# Reading a minibinder's interface with MbtH

The binder studied here covers a mixed surface on the bacterial protein MbtH: a strand with exposed backbone, a neighboring patch of tryptophans and prolines, and a helix bearing acidic side chains.

Target sequence: MSNRYIVAVNDEEQHALWPEGTPLPAGWREEGFSGTEEECTAHVDSVWPDIRPLSLRTSLAARGGAR

Starting minibinder, 94 residues: SNPVVLNFRIRRPESVEELKRILDDIIKRLEEAGVDVSKVKKKAEKLLKKFEGKPGQNLTLSVTFPASAVSSEVLKRARELFAGSPDYRLNILA

Predicted structure:
Amino acid sequence: MSNRYIVAVNDEEQHALWPEGTPLPAGWREEGFSGTEEECTAHVDSVWPDIRPLSLRTSLAARGGAR
Amino acid sequence: SNPVVLNFRIRRPESVEELKRILDDIIKRLEEAGVDVSKVKKKAEKLLKKFEGKPGQNLTLSVTFPASAVSSEVLKRARELFAGSPDYRLNILA
């Protein structure tokens, strides 16, 4: 029995764990990291510090470009 | 068939007490939806220990169920019960 997971991401840069070897649901793609559940959790904790959706972060980072 | 993964991302709790309230709320709503919360409770205990070492950080709580353990009706109720929480986000992958 595999206890391996992948880290999945969506277009809003939200992260999730998903069992390795099972097709991802629509809207999610492989981030690139895989490992045990604990390893994947630690990875997400380290790389996803801002839970705001990417669309919001990108709008703010544009420095009000389309005022 | 397809497993179900409940992925909670908890917004930076300010204290151990706040995190306990958030986790208790998550567990209560999962029970109301019809989810077996025994695994969730075990993971919540681990998360509290992790938080004591790293206060002020966003936290991930992820729980995996085989498809037979969570019906589509339970998932529908969970999506409804977790809509609009300000303290965390739920992503259900199924």
């Amino acid at each position: 029995m595999s206890n391996r997971y992948i880290v999945a991401v969506n277009d809003e840069e939200q992260h999730a764990l998903w069992p390795e070897g099972t097709p991802l649901p629509a809207g999610w793609r492989e981030e690139g990291f895989s490992g045990t559940e604990e390893e994947c959790t630690a990875h997400v904790d380290s790389v996803w510090p801002d839970i705001r959706p990417l669309s919001l972060r990108t709008s703010l980072a544009a420095r009000g470009g389309a005022r | 068939s397809n497993p179900v993964v409940l992925n909670f991302r908890i917004r930076r709790p300010e204290s151990v007490e706040e995190l306990k309230r958030i986790l208790d709320d998550i567990i209560k709503r999962l029970e109301e939806a019809g989810v077996d919360v025994s695994k969730v409770k075990k993971k919540a205990e681990k998360l509290l220990k992790k938080f004591e070492g790293k206060p002020g950080q966003n936290l991930t709580l992820s729980v995996t169920f085989p498809a037979s353990a969570v019906s589509s009706e339970v998932l529908k109720r969970a999506r409804e019960l977790f809509a609009g929480s300000p303290d965390y986000r739920l992503n259900i992958l199924a």

All structures and all effects of mutation described here are computed predictions, not measurements.

Target residues are always labeled as such, and all others belong to the binder. In the starting design, strand 1 presents P3, V5, N7 and R9 to MbtH, strand 2 presents T60, S62 and T64, and strand 3 presents N91 and L93. On helix 2, K43 and K50 form salt bridges with target E37 and D45, respectively. Each candidate is made from, and compared with, the best design so far, called the parent.

## 1. N7P/R9L/L59F/L93V

N7 lies against target A16 and hydrogen-bonds to the backbone of target L17. R9 pairs with target D45 and rests on target W48 and I51. L59, on strand 2, grazes target D45, while L93 nestles among target A16, W18, P25 and W28.

The candidate's predicted grip loosens sharply, and no reliable bound pose emerges. Proline cannot supply asparagine's side-chain hydrogen bond and tends to disrupt strands, although any of the mutations could contribute.

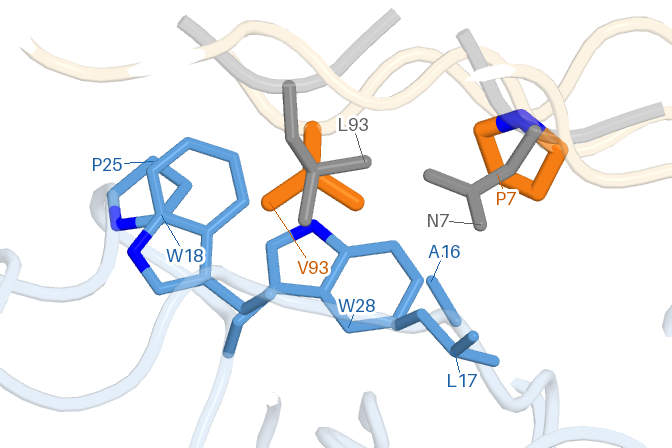
L93V and N7P near target A16, L17, W18 and W28, with old side chains gray, new ones orange and target residues blue. The close-ups each come from a single predicted structure, whose polar contacts are dashed; the discussion ignores those that don't recur across predictions.

## 2. R11L/T60M/R89T

Loop residue R11 leans on target I51, T60 hydrogen-bonds to target D45 through backbone and side chain, and R89 on strand 3 brushes target Q14 and P53.

With these mutations, the computed verdict for binding is improvement, and the candidate becomes the parent. M60 lightly touches target H15, T41, V44, D45 and W48, L11 has no stable contact, and T89 skims target Q14. Flexible methionine may suit this partly nonpolar surface, but removing the arginines could also matter.

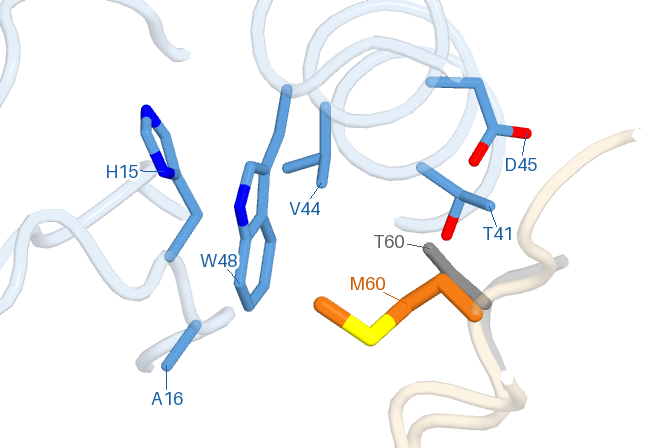
T60M beside target H15, T41, V44, D45 and W48.

## 3. R9E/Q57N/L93I/A94S

R9 forms its salt bridge with target D45 and both lies on target W48 and hydrogen-bonds to its backbone. L93 occupies the tryptophan patch, terminal A94 grazes target W18 and P25, and loop residue Q57 has no lasting contact.

The model says these mutations greatly weaken the interface, and it cannot place the binder with confidence. Glutamate could repel target D45, and it cannot donate arginine's hydrogen bonds.

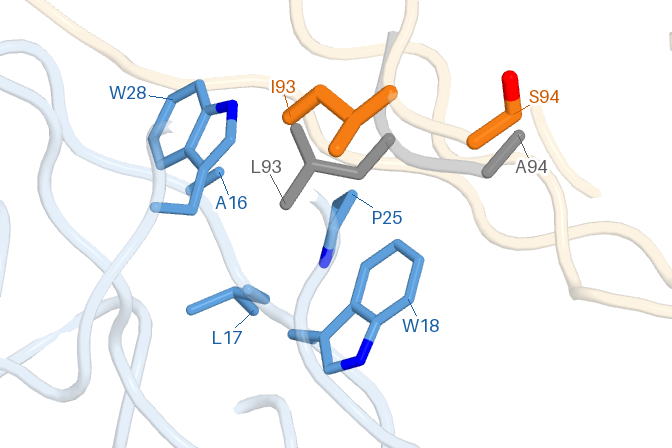
L93I and A94S near target W18, P25 and W28.

## 4. N7K/R9F

Both original side chains hydrogen-bond to the target's backbone, N7 at target L17 and R9 at target W48.

Introducing N7K/R9F steeply lowers predicted affinity, leaving no trustworthy pose. Changing only this pair on strand 1 is therefore enough to undo the modeled interface. Backbone partners demand precise geometry: lysine probably overreaches, and phenylalanine has no polar group to offer.

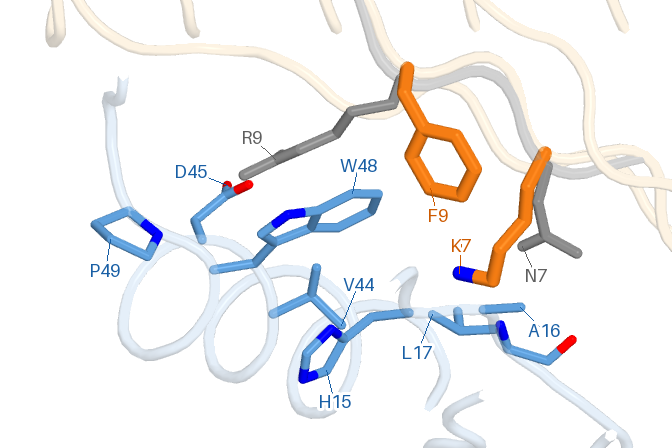
R9F and N7K, laid onto the earlier design's pose, near target A16, L17, D45 and W48.

## 5. V5L/N7M/T64I/L93V

V5 sits against target W18 and P19, and T64 packs with and hydrogen-bonds to target Y5. N7 holds the backbone of target L17, and L93 fills the tryptophan patch.

These mutations are predicted to make the design bind far worse, with no dependable pose. Methionine and isoleucine each remove a side-chain hydrogen bond, which extra nonpolar surface may fail to repay.

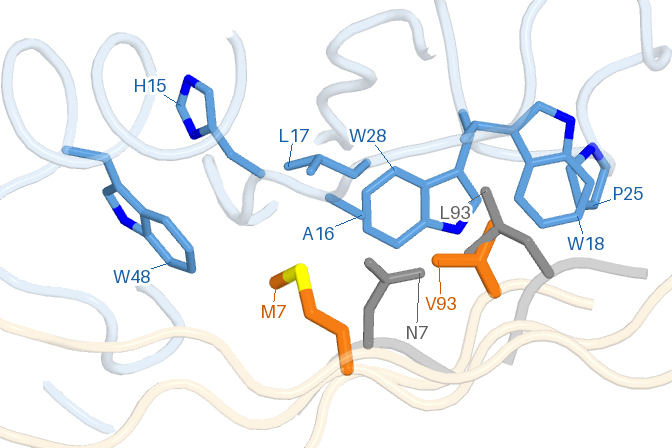
L93V and N7M near target A16, L17, W18 and W28.

## 6. P3W/K76R

P3, early in strand 1, contacts target W18, P19 and T22. K76, on helix 3, has no steady partner on MbtH.

The modeled grip tightens, and both mutations pass into the parent. W3 keeps proline's contacts, reaches target M1 and adds a hydrogen bond to target T22, while R76 stays unengaged. Tryptophan's broad ring and hydrogen-bond donor are the likelier explanation, though P3W is not tested alone.

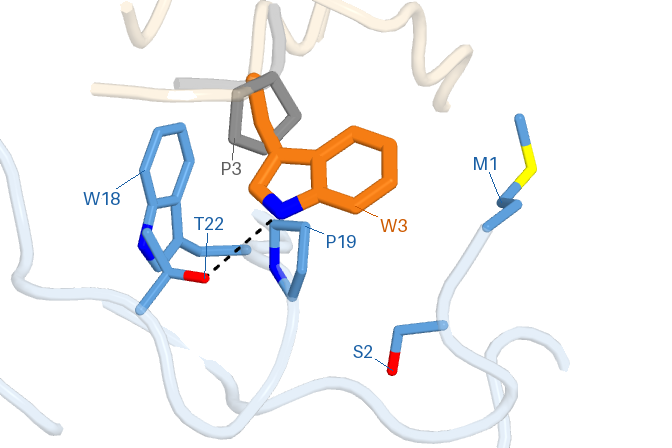
P3W beside target M1, W18, P19 and T22.

## 7. W3P/E31K/L93V

W3 covers target M1, W18, P19 and T22, and L93 meets target A16, W18, P25 and W28. E31, on helix 1, makes no stable target contact.

The predicted verdict is severe impairment. P3 gives up target M1 and the hydrogen bond to target T22, V93 no longer reaches target A16, and N91 slips off target W28. K31 remains unengaged. The smaller side chains plausibly leave the surface around target W18 underfilled.

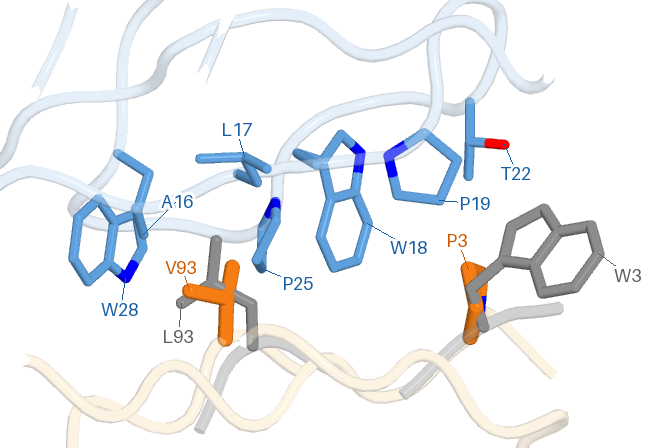
L93V and W3P near target A16, W18, P19, T22 and W28.

## 8. N7P/N58Y/M60V/L93V

N7 and loop residue N58 hydrogen-bond to the backbone at target L17 and P49, respectively. In this parent, M60 rests on target T41, V44 and W48, and L93 sits in the tryptophan patch.

The model reports a much weaker interface and finds no convincing pose. Replacing both asparagines while shortening both nonpolar side chains probably removes support in several places at once.

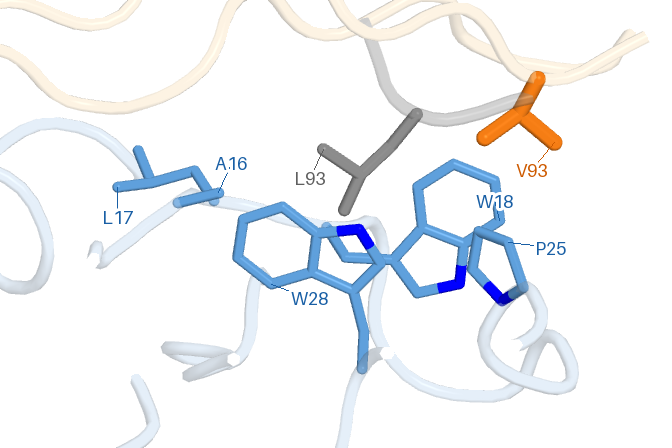
L93V, laid onto the earlier design's pose, near target A16, W18, P25 and W28.

## 9. R9P/N91E/L93T

R9 engages target D45, W48 and I51. N91 and L93 both press on target W28, with L93 also covering the rest of that patch.

Introducing these mutations greatly lowers expected affinity, and the bound arrangement becomes uncertain. Proline lacks arginine's polar reach and may distort strand 1, while threonine is small and polar for a hydrophobic site.

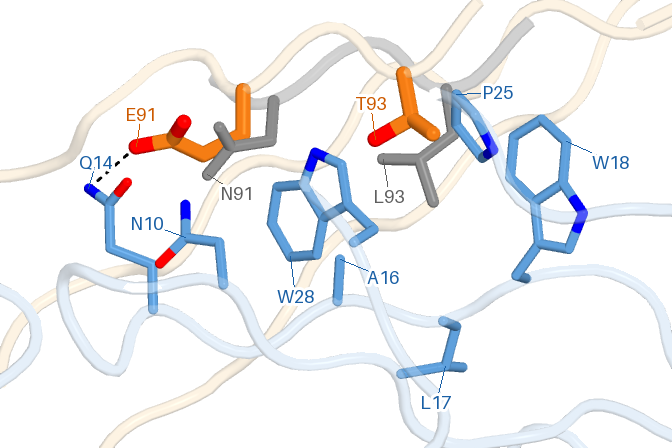
L93T and N91E near target Q14, A16, W18 and W28.

## 10. R9I/K50D/L93F

R9 and K50 each form a salt bridge with target D45, and L93 lies against target W18, W28 and their neighbors.

The candidate is computed to bind far worse, without a credible pose. Target D45 loses both positive partners and may face an aspartate instead. Rigid phenylalanine may also fit poorly in leucine's place.

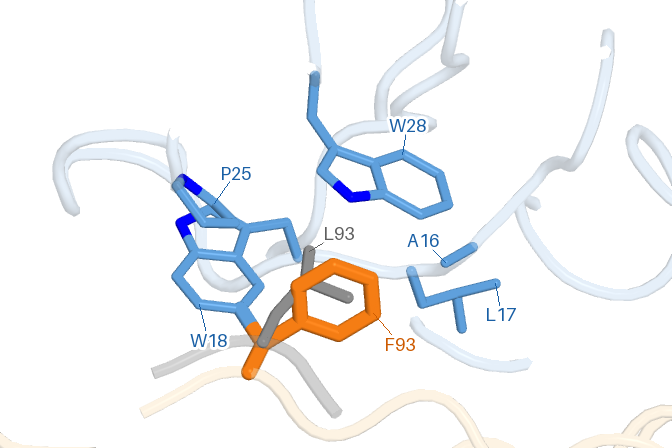
L93F near target A16, W18, P25 and W28.

## 11. N7R/R9F/A94I

N7 contacts target A16 and L17, R9 contacts target D45, W48 and I51, and A94 just reaches target W18 and P25.

The predicted grip loosens drastically, and new contacts cannot be assigned. An arginine at position 7 apparently does not make up for the one lost at position 9, suggesting that placement matters beyond net charge.

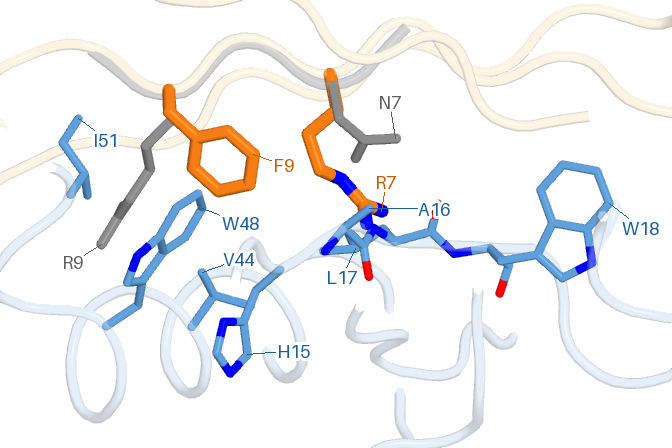
R9F and N7R, laid onto the earlier design's pose, near target A16, L17, W48 and I51.

## 12. R9L/L11F/N58T/N91S

R9 and N58 hydrogen-bond to the backbone at target W48 and P49, respectively. L11 rests on target I51 in this parent, and N91 on target W28.

The computed verdict is a large impairment, with no reliable pose even though N7 and L93 remain. Leucine could mimic arginine's nonpolar stem but not its charged tip, which may explain part of the loss.

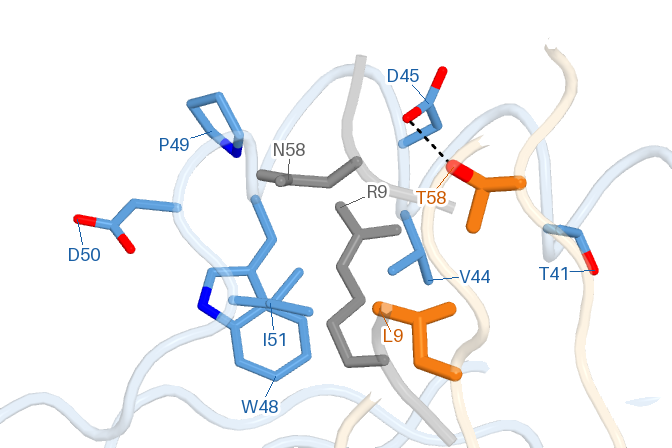
R9L and N58T near target D45, W48, P49 and I51.

## 13. W3R/L11I/L93H/A94V

W3, L93 and, more faintly, A94 all touch target W18 and the surface around it. L11 meets target I51.

According to the model, the interface weakens greatly and the binder has no well-defined placement. Arginine and histidine bring polar groups to a largely hydrophobic region, where shedding their water is probably costly.

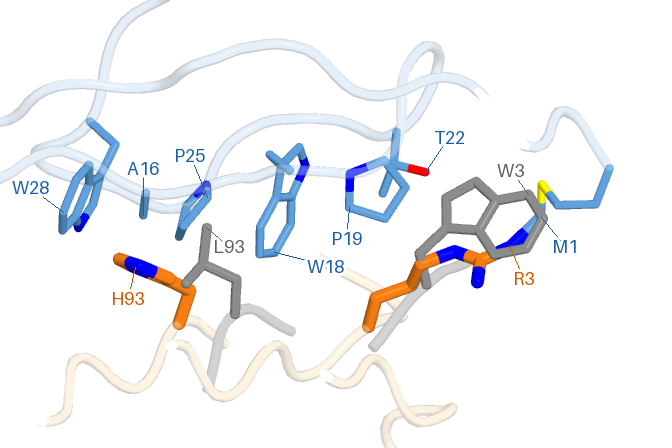
W3R and L93H near target W18, P19, T22 and W28.

## 14. L11A/L93Y

L11 lies on target I51, and L93 on target A16, W18, P25 and W28.

Introducing L11A/L93Y sharply lowers modeled affinity and yields no trustworthy pose. Smaller, larger and differently branched replacements for L93 have all accompanied losses, which suggests a need for leucine's particular shape. Trimming L11 may add to the damage.

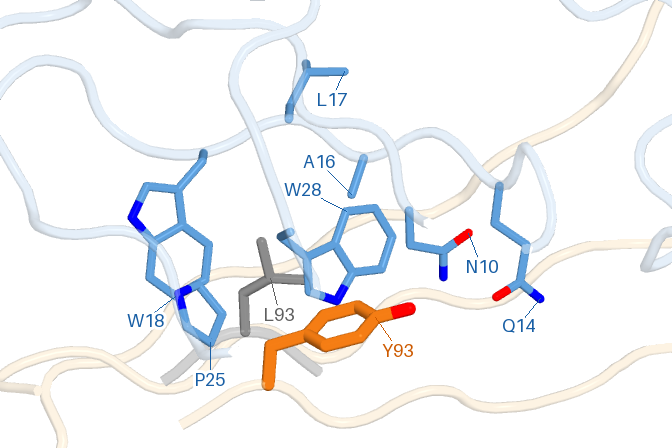
L93Y near target A16, W18, P25 and W28.

## 15. Q57K/L59I/F82L/P86E

L59 brushes target D45. Loop residues Q57 and P86, like F82 on helix 3, have no lasting target contact.

These mutations make the design bind better in the prediction, and it becomes the parent. Only E86 touches MbtH, grazing target R63. Their opposite charges might help, but so faint a contact does not really explain the gain.

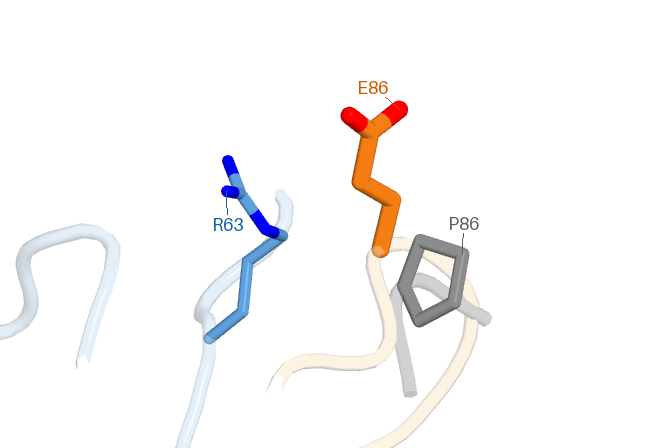
P86E beside target R63.

## 16. K54Y/G56H/N91T

In the loop before strand 2, K54 has no stable target partner and G56 skims target D50. N91 rests on target W28 and, in this parent, hydrogen-bonds to target Q14.

The computed grip loosens greatly. T91 keeps target W28 but loses the hydrogen bond, and neither Y54 nor H56 engages MbtH. Elsewhere, V5, M60 and T64 lose their packing on target P19, T41 and Y5, respectively, while N7, R9 and M60 gain interactions with target H15, D45 and L17. This reshuffling suggests that the sheet settles into a less favorable position.

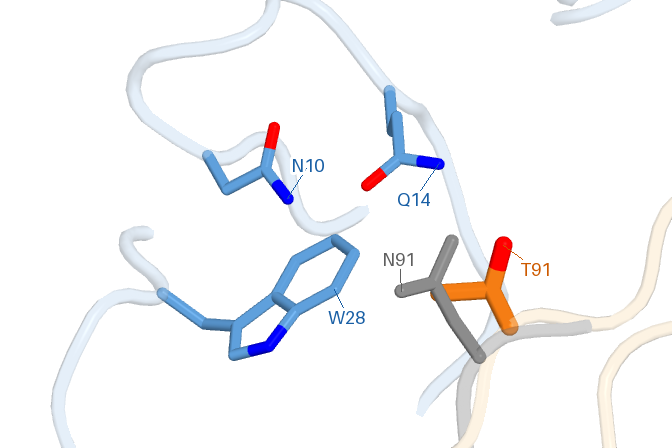
N91T near target N10, Q14 and W28.

## 17. L6F/K49E/F65Y/D87N

L6 is on strand 1, K49 on helix 2, F65 on strand 2 and D87 in a loop. None steadily contacts MbtH.

The predicted verdict is improvement, and all these mutations are kept. The new side chains make no steady target contact either, although M60 now packs against target A16. A subtle adjustment of the binder's fold is possible, but the contacts leave the cause unresolved.

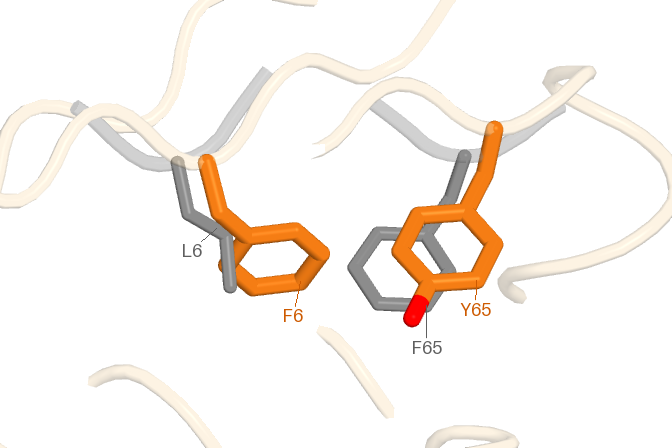
L6F and F65Y, with no target residue close enough to be drawn.

## 18. K57E/L93T

Loop residue K57 lightly touches target D50, and L93 holds its place among target A16, W18, P25 and W28.

The model says K57E/L93T weakens the interface severely, leaving no dependable pose, so the parent stands. Threonine probably cannot reproduce leucine's fit, and glutamate may be repelled by target D50.

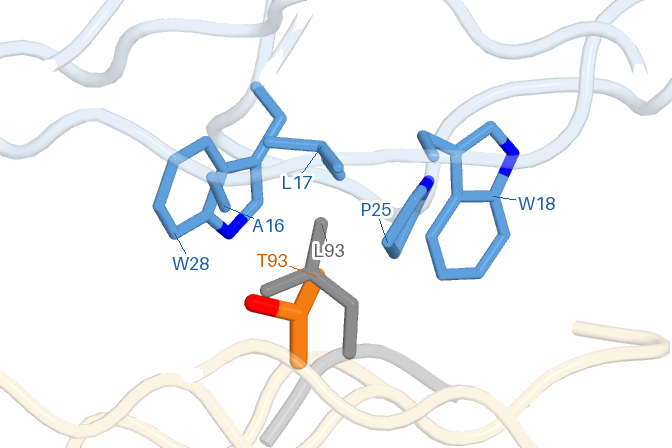
L93T near target A16, W18, P25 and W28.

## The resulting design

Candidate 17 is the best overall, with far better predicted binding than the starting design. It carries R11L/T60M/R89T, P3W/K76R, Q57K/L59I/F82L/P86E and L6F/K49E/F65Y/D87N.

Final sequence: SNWVVFNFRILRPESVEELKRILDDIIKRLEEAGVDVSKVKKKAEKLLEKFEGKPGKNIMLSVTYPASAVSSEVLRRARELLAGSENYTLNILA

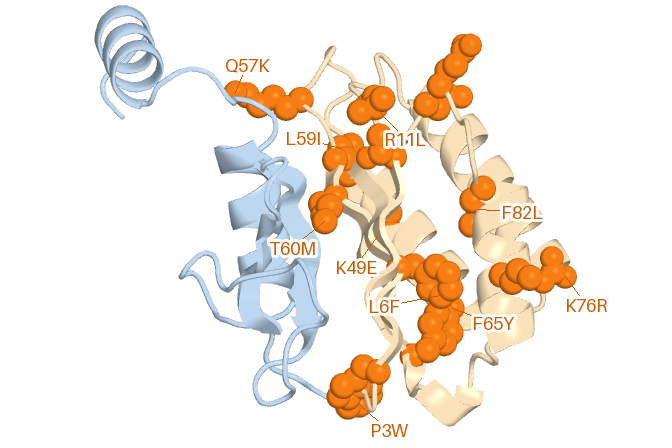
The whole final complex, with the target pale blue, the binder pale orange and side chains that differ from the start as orange spheres.

## What MbtH wants from a binder

Every candidate combines mutations, so preferences at single positions are inferences. On the patch around target W18 and W28, the predictions favor closely fitted nonpolar side chains: leucine at binder position 93, valine at 5 and tryptophan at 3, with N91 alongside. At 60 they favor a long, flexible methionine, which spans target A16 and V44 while its backbone hydrogen-bonds to target D45.

They also favor well-placed polar groups: asparagine at 7 for the backbone of target L17, and arginine at 9 for that of target W48. The salt bridge from R9 to target D45 is absent from the final model, so its hydrogen bond and packing look like the more durable roles. T64 retains its hydrogen bond to target Y5, and K43 its salt bridge with target E37.

The predictions disfavor every combination that replaces N7, R9 or L93, including those with a swap as mild as leucine to isoleucine. Proline in the middle of strand 1 and acidic groups facing target D45 or D50 also accompany large losses. The predicted gains come with N7, R9 and L93 intact, alongside larger side chains at positions 3 and 60 or changes outside the main contact surface.